Scientist: The target is acylphosphatase from Halomonadaceae.

Target sequence: MRYMQARVIGHVQGVGFRQATAQRARELDVVGYARNCDDGSVEVGMAGSDDNVTTLIDWLETGSPSSRVDQVTSEEIAPQQWSDFQTG

Starting minibinder: PPRLRLSREQRRRLERLVDYLVVEGDYEKMARAMAEVLDRMPSEEEAIHFYFVFLEAMEDKARALGVSRREIRRMLREVERFMEGYLRRRRRRQ

Computed backbone of the complex, before any changes:
Amino acid sequence: MRYMQARVIGHVQGVGFRQATAQRARELDVVGYARNCDDGSVEVGMAGSDDNVTTLIDWLETGSPSSRVDQVTSEEIAPQQWSDFQTG
Amino acid sequence: PPRLRLSREQRRRLERLVDYLVVEGDYEKMARAMAEVLDRMPSEEEAIHFYFVFLEAMEDKARALGVSRREIRRMLREVERFMEGYLRRRRRRQ
Repeated sequence: MRYMQARVIGHVQGVGFRQATAQRARELDVVGYARNCDDGSVEVGMAGSDDNVTTLIDWLETGSPSSRVDQVTSEEIAPQQWSDFQTG
Repeated sequence: PPRLRLSREQRRRLERLVDYLVVEGDYEKMARAMAEVLDRMPSEEEAIHFYFVFLEAMEDKARALGVSRREIRRMLREVERFMEGYLRRRRRRQ
């Protein structure tokens, strides 16, 4: 089980990014969250297999069709108790 | 650059759909109007994208108005059922 947190910078709020991320995460059996930050970025918490978390992080570089992703940074975090993927 | 963009008109229609559901509480009115909007879109990809922007906006508005998490989940499930049915019907028309 790999635990990661990403920060997604760009035009990523109000463009379906969190919902697209949630759909992709569920397809990959990744649990966690996606939330809007006050600075216009989106924070994404992820827990799943190494391969599936890596795949989701790679996908964040693309984002939703209306988004413009300028930068994705990520770091390993301590284990979390998530049971699903939530957008909020 | 973004692969798809919602026009200003599409965003206005999206906001009205959110209000039908979240403010008026009228699922059937939202569903009928949503189907009309989605039918004008030339591809399934565009329809699904509009739907994702709608879900995000609906959830955000509901939270801003103090709607409970339980009720938001109920709304999400109802809209998901609508969309699953809509996509099945759309695919049969091809």

Structures and binding effects here are all computed, so they are plausible estimates rather than measurements.

The first step is L4Y in the binder. What happens?

Colleague: Predicted affinity holds level, so the start remains the running best. In this loop, leucine and tyrosine both rest against target Pro65 and hydrogen-bond through their backbone to target Pro65 and Ser66. Those bonds probably accommodate either side chain.

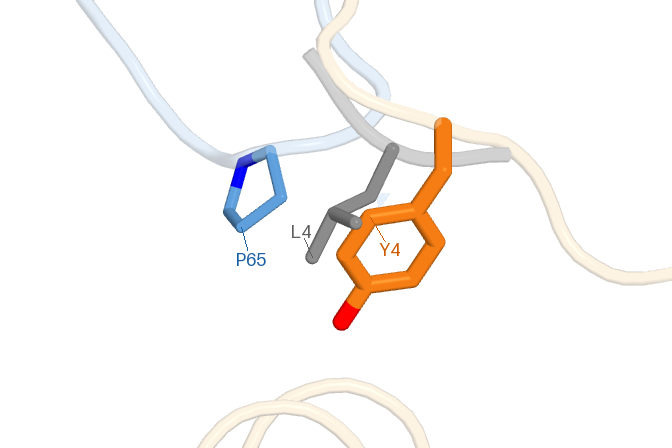
L4Y beside target Pro65, with the old side chain gray, the new one orange and the target blue. These views use one predicted model apiece and draw its polar contacts as dashes; the description keeps to bonds found in a majority of the models.

Scientist: What about E56D with L76Q?

Colleague: Computed binding goes up, and both substitutions enter the running best. In helix 3, Glu56 hydrogen-bonds to the backbone of target Gly14, Gly16, Phe17 and Arg18. The shorter Asp56 keeps the Gly16 and Phe17 bonds and a salt bridge to Arg18, and adds a bond to target Gln19. Backbone amides at the start of a helix generally suit a carboxylate. In helix 4, Gln76 hydrogen-bonds to target Thr87, whereas leucine has no lasting contact. Either substitution could supply the gain.

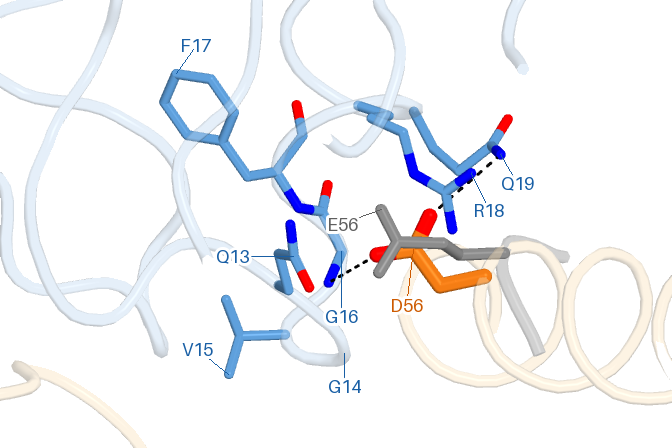
E56D beside the target stretch from Gln13 to Gln19.

Scientist: And F52R with L55K?

Colleague: Predicted affinity falls sharply. In the running best's helix 3, Phe52 lies against target Gln19, Ala20 and Gln23, and Leu55 against that same Gln19. The variant cannot be placed reliably. Positive charges may suit this uncharged patch poorly.

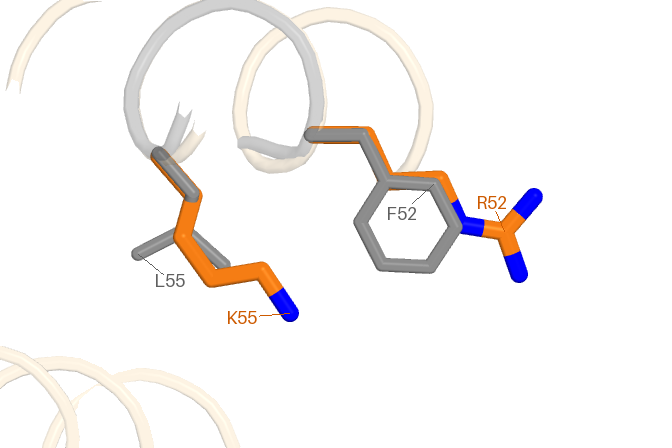
F52R and L55K, with the old binder overlaid on the new pose and no target residue near enough to draw.

Scientist: What do L55S and D56S do?

Colleague: Computed binding goes far down, and the docking becomes uncertain. Serine offers neither Leu55's nonpolar bulk against target Gln19 nor Asp56's charge for target Arg18, so either loss may matter.

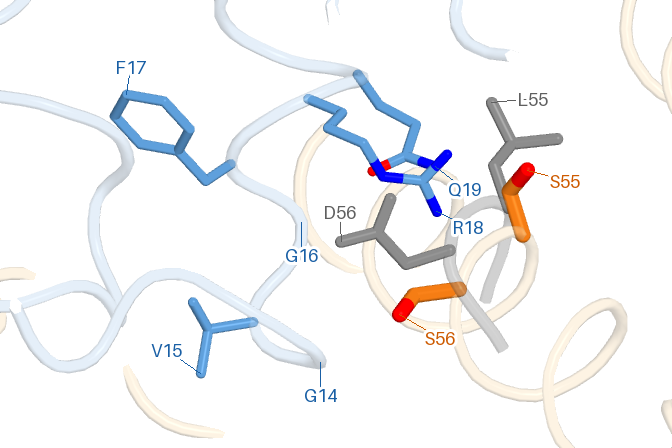
L55S and D56S with target Gly14 through Gln19.

Scientist: How about F52G alone?

Colleague: There is a large fall in predicted affinity, with no dependable pose. This isolates binder position 52. Glycine removes the ring that covers the target helix and may also loosen the binder's own helix.

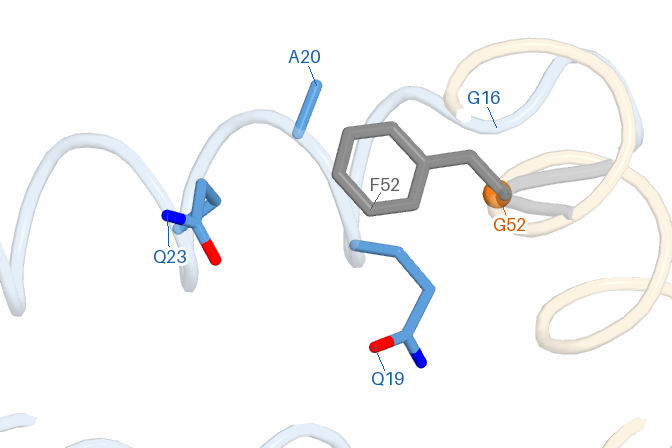
F52G with target Gly16, Gln19, Ala20 and Gln23.

Scientist: What does R63K do?

Colleague: Computed binding is about unchanged, so arginine stays. In helix 3, Arg63 touches target Gly88. Lysine hydrogen-bonds to that residue's backbone but sits near the positive target Arg18, so attraction and repulsion may cancel.

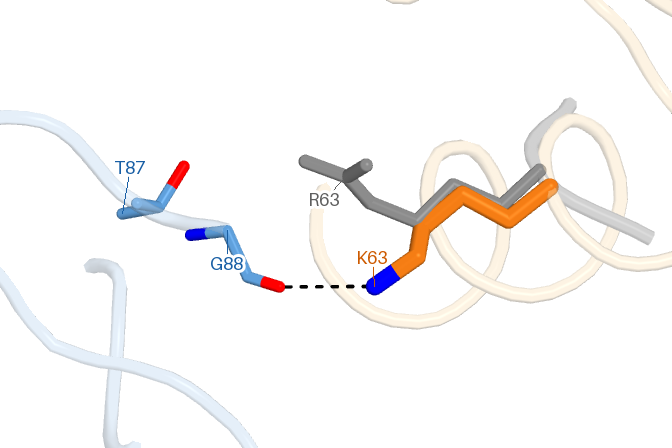
R63K beside target Thr87 and Gly88.

Scientist: And F52D with D56N?

Colleague: Predicted affinity falls steeply, and the binder's position is unclear. Aspartate puts a charge where the ring meets the target helix, while asparagine keeps Asp56's shape but cannot form its salt bridge to target Arg18. Both could contribute.

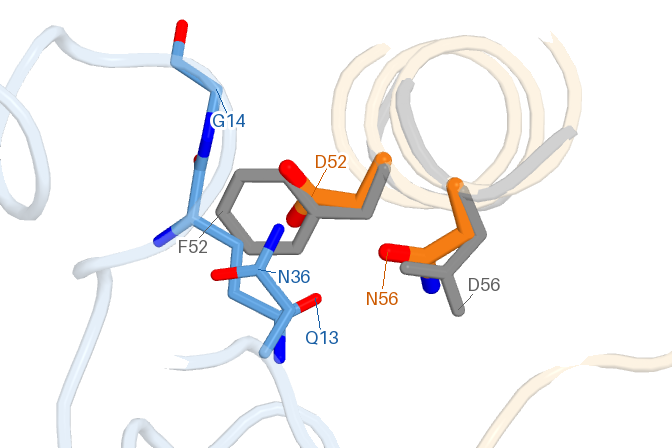
F52D and D56N with target Gln13, Gly14 and Asn36, the old binder overlaid on the new pose.

Scientist: What if F52M accompanies D56N?

Colleague: Computed binding again goes down a long way, without a trustworthy pose. Methionine is nonpolar, but that is apparently insufficient when the binder lacks both the ring at 52 and the charge at 56.

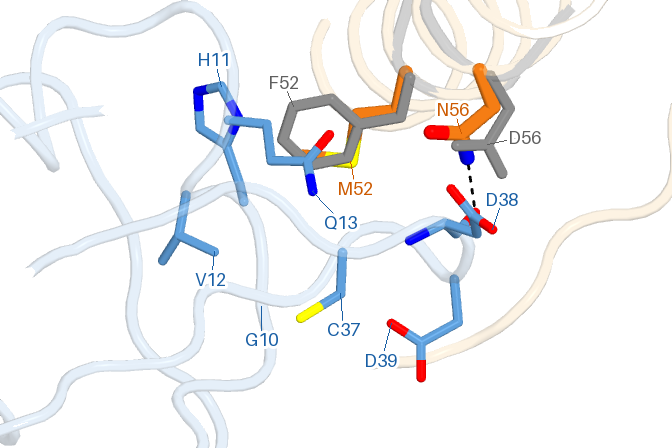
F52M and D56N with target Gly10 to Gln13 and Cys37 to Asp39, the old binder overlaid on the new pose.

Scientist: The next step pairs L17A with I48L.

Colleague: Predicted affinity hardly moves, and neither is kept. These binder positions, in helices 1 and 3, make no persistent target contact before or after, which probably explains the indifference.

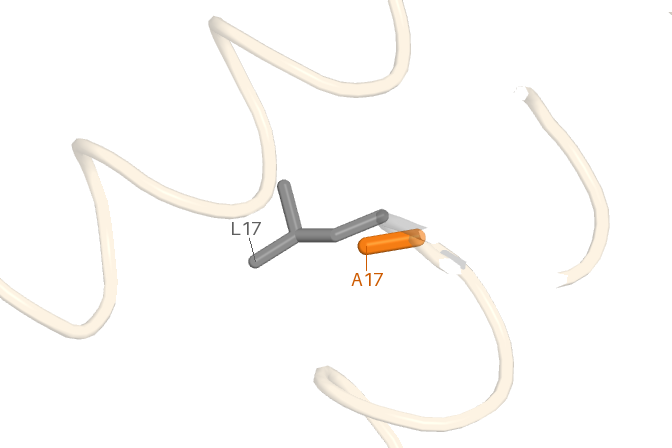
L17A, with no target residue near enough to draw.

Scientist: What about L4M with E80R?

Colleague: Predicted affinity rises, making this the running best. Met4 retains leucine's contacts with target Pro65 and Ser66. In helix 4, Glu80 has no regular partner, and Arg80 sits near target Arg26, a like charge. The contacts don't explain the gain, and neither substitution can be credited alone.

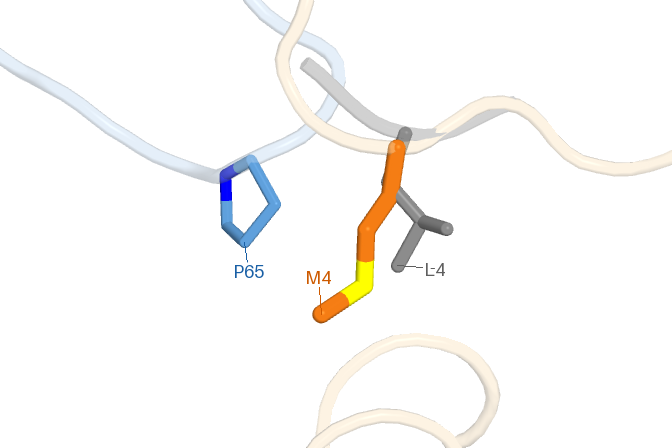
L4M beside target Pro65.

Scientist: And F52S with L55Q?

Colleague: Computed binding goes down heavily. Both new residues touch target Gln19, but position 52 no longer reaches target Ala20 and Gln23, and binder Val53 leaves target Val15. New contacts, including binder Tyr51 with target Gln19, seem unable to replace the nonpolar packing.

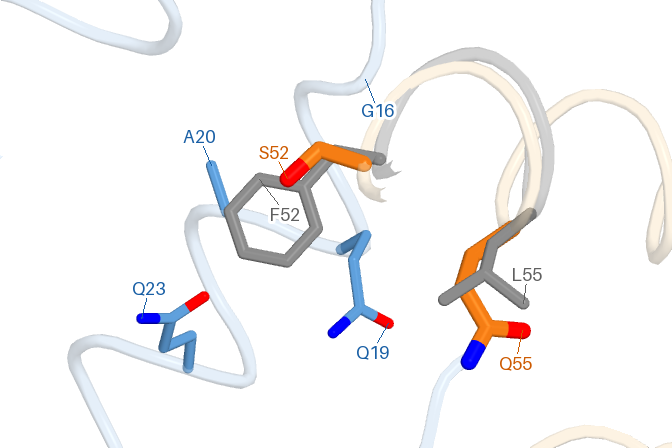
F52S and L55Q with target Gly16, Gln19, Ala20 and Gln23.

Scientist: What comes of R3L with D56L?

Colleague: Predicted affinity falls greatly, and no pose is convincing. In the running best, loop residue Arg3 lies against target Pro65 and bonds to the backbone of target Gly63 and Pro65. Leucine's side chain cannot hydrogen-bond, and at 56 it also cannot pair with target Arg18, so lost polar contacts are a likely cause.

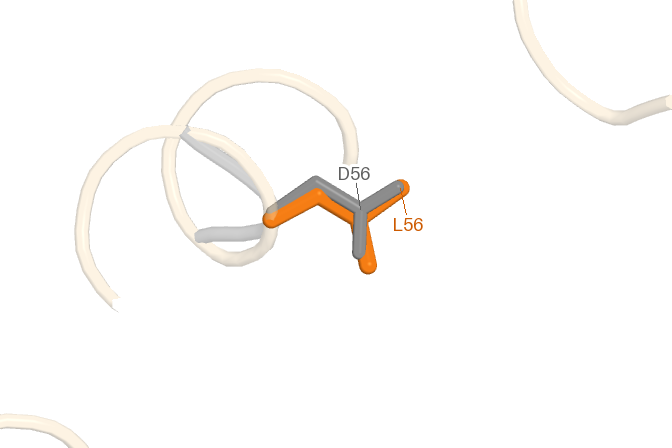
D56L, with the old binder overlaid on the new pose and no target residue near enough to draw.

Scientist: How do P2Q and R3M fare?

Colleague: Computed binding goes down. Gln2 loses proline's contact with target Ser66, and Met3 only grazes target Pro65, without arginine's hydrogen bonds. The binder's opening loop appears to loosen its hold.

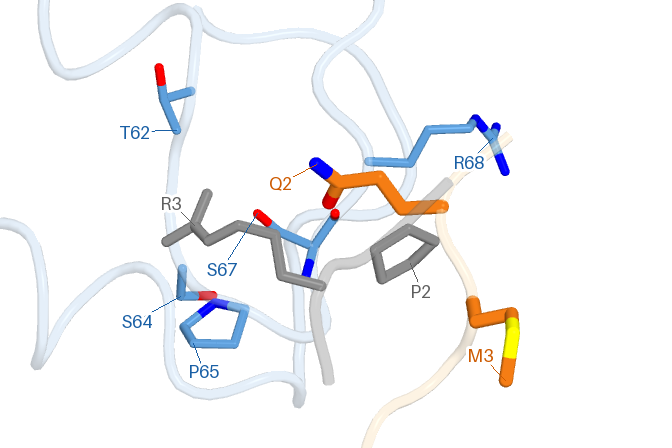
P2Q and R3M with target Thr62, Ser64, Pro65, Ser67 and Arg68, the old binder overlaid on the new pose.

Scientist: What about E59Y?

Colleague: Predicted affinity falls a great deal, leaving the placement unreliable. In the running best's helix 3, Glu59 forms a salt bridge with target Arg18 and a hydrogen bond with target Thr87. Tyrosine removes the charge and may be too bulky there.

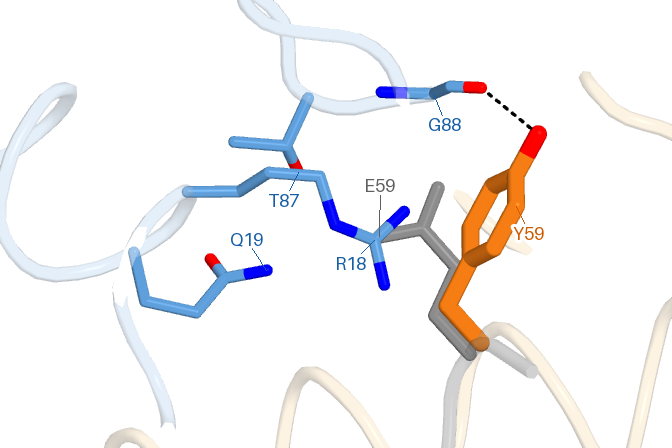
E59Y with target Arg18, Gln19, Thr87 and Gly88.

Scientist: And R3P with F52V?

Colleague: Computed binding goes sharply down, with the pose in doubt. Proline may distort the loop that pairs with target Pro65. Valine is smaller than phenylalanine and less suited to helices, so it may cover the target helix poorly.

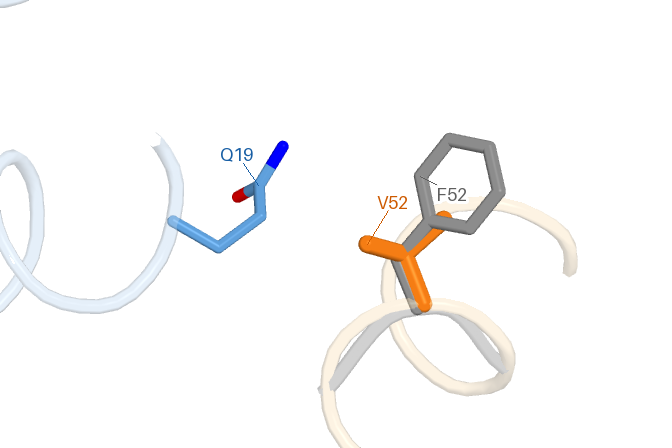
F52V near target Gln19, with the old binder overlaid on the new pose.

Scientist: What follows from M4S with V53M?

Colleague: A large fall in predicted affinity. Ser4 loses methionine's contacts with target Pro65 and only brushes target Ser66. In helix 3, Met53 touches target Val15 as valine does, but binder Asp56 loses its bond to target Phe17. A small residue at 4 may unseat the loop, or a longer one at 53 may shift the helix.

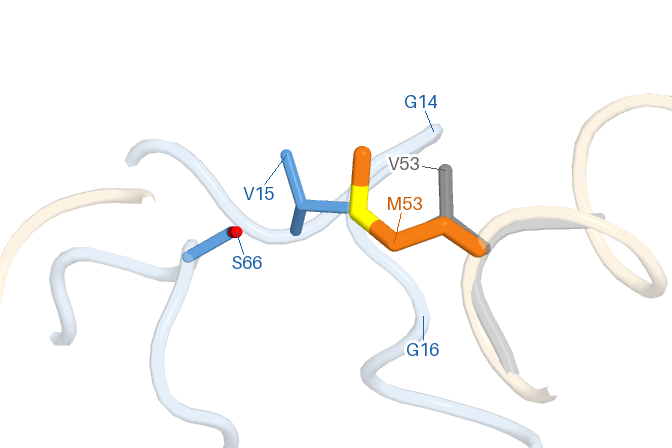
V53M with target Gly14, Val15, Gly16 and Ser66.

Scientist: How about M4P with Q76K?

Colleague: Computed binding goes steeply down, and no placement is dependable. Proline lacks an amide hydrogen, which could break the backbone pairing of Met4 with target Pro65. Lysine might also forfeit Gln76's bond to target Thr87.

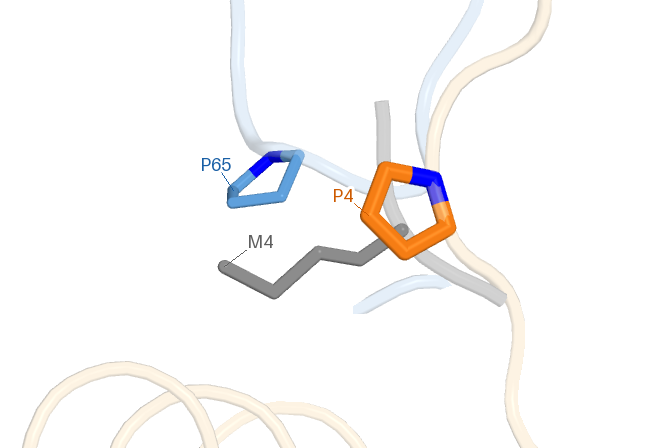
M4P beside target Pro65.

Scientist: And R3E with F52A?

Colleague: Predicted affinity falls. Glu3 keeps none of arginine's contacts, binder Met4 loses its backbone bond to target Pro65, and Ala52 merely skims target Gly16 and Gln19. Both patches appear weakened, though the contacts don't explain why the fall is smaller than in other steps changing Phe52.

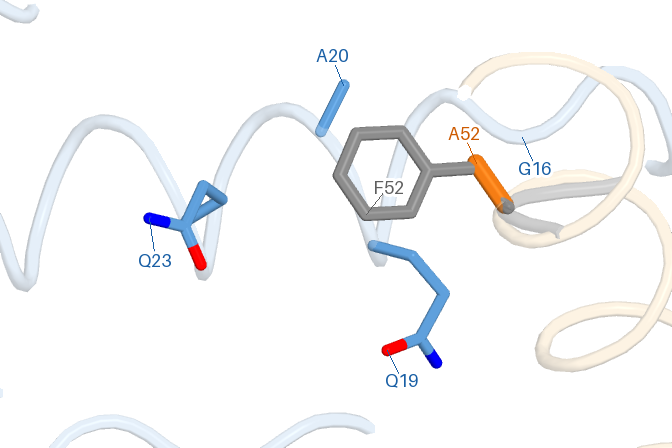
F52A with target Gly16, Gln19, Ala20 and Gln23.

Scientist: What does R69E do?

Colleague: Computed binding goes up, and the substitution joins the running best. In helix 4, Arg69 hydrogen-bonds to target Gln86, while Glu69 has no stable contact. However, binder Asp56 gains bonds to target Gln19 and the target's Val15 backbone, and binder Glu59 also bonds to that Gln19. The benefit may be indirect, through better seating of helix 3.

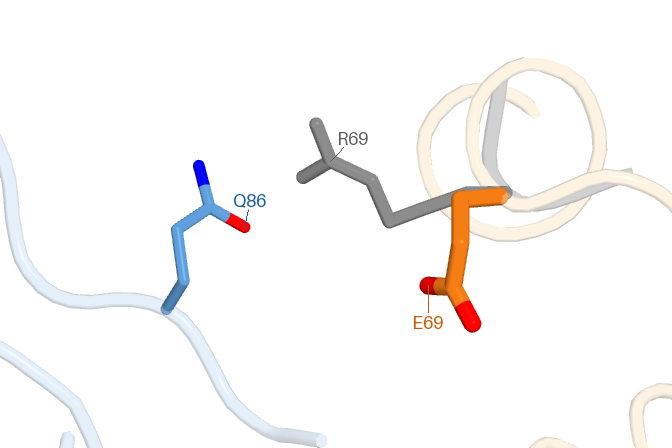
R69E with target Gln86.

Scientist: Which design is best overall?

Colleague: The one carrying L4M, E56D, R69E, L76Q and E80R. Its predicted affinity is far above the start's, and its interface is modelled with confidence.

Final sequence: PPRMRLSREQRRRLERLVDYLVVEGDYEKMARAMAEVLDRMPSEEEAIHFYFVFLDAMEDKARALGVSEREIRRMQREVRRFMEGYLRRRRRRQ

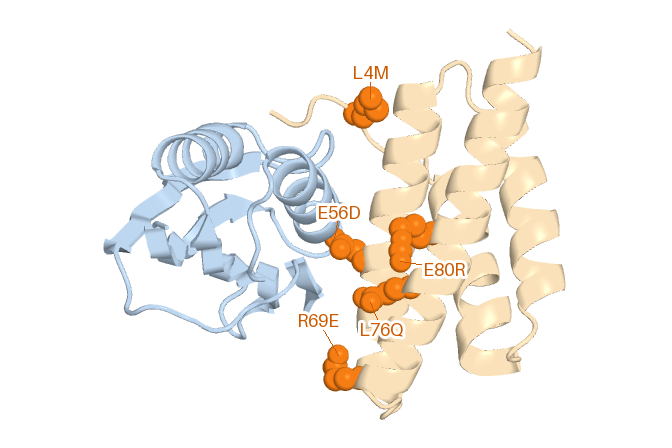
The final complex, with the target pale blue, the binder pale orange and side chains that differ from the start as orange spheres.

Scientist: So what does this target want from a binder?

Colleague: The predictions favor a helix with acidic and nonpolar patches side by side. Binder Asp56 meets the target backbone from Val15 to Phe17 and, with Glu59 and Asp60, engages target Arg18 and Gln19. Binder Phe52, Val53 and Leu55 cover target Val15, Gln19, Ala20 and Gln23.

They also favor a loop paired with target Pro65 and Ser66, with Pro2, Arg3 and a sizeable residue such as methionine at binder position 4. Binder Gln76 and Glu69 are favored too, though only the latter's benefit is isolated.

The predictions argue against replacing the ring at 52, removing the negative charge at 56 or 59, or putting proline at 3 or 4, although much of that evidence comes from paired substitutions.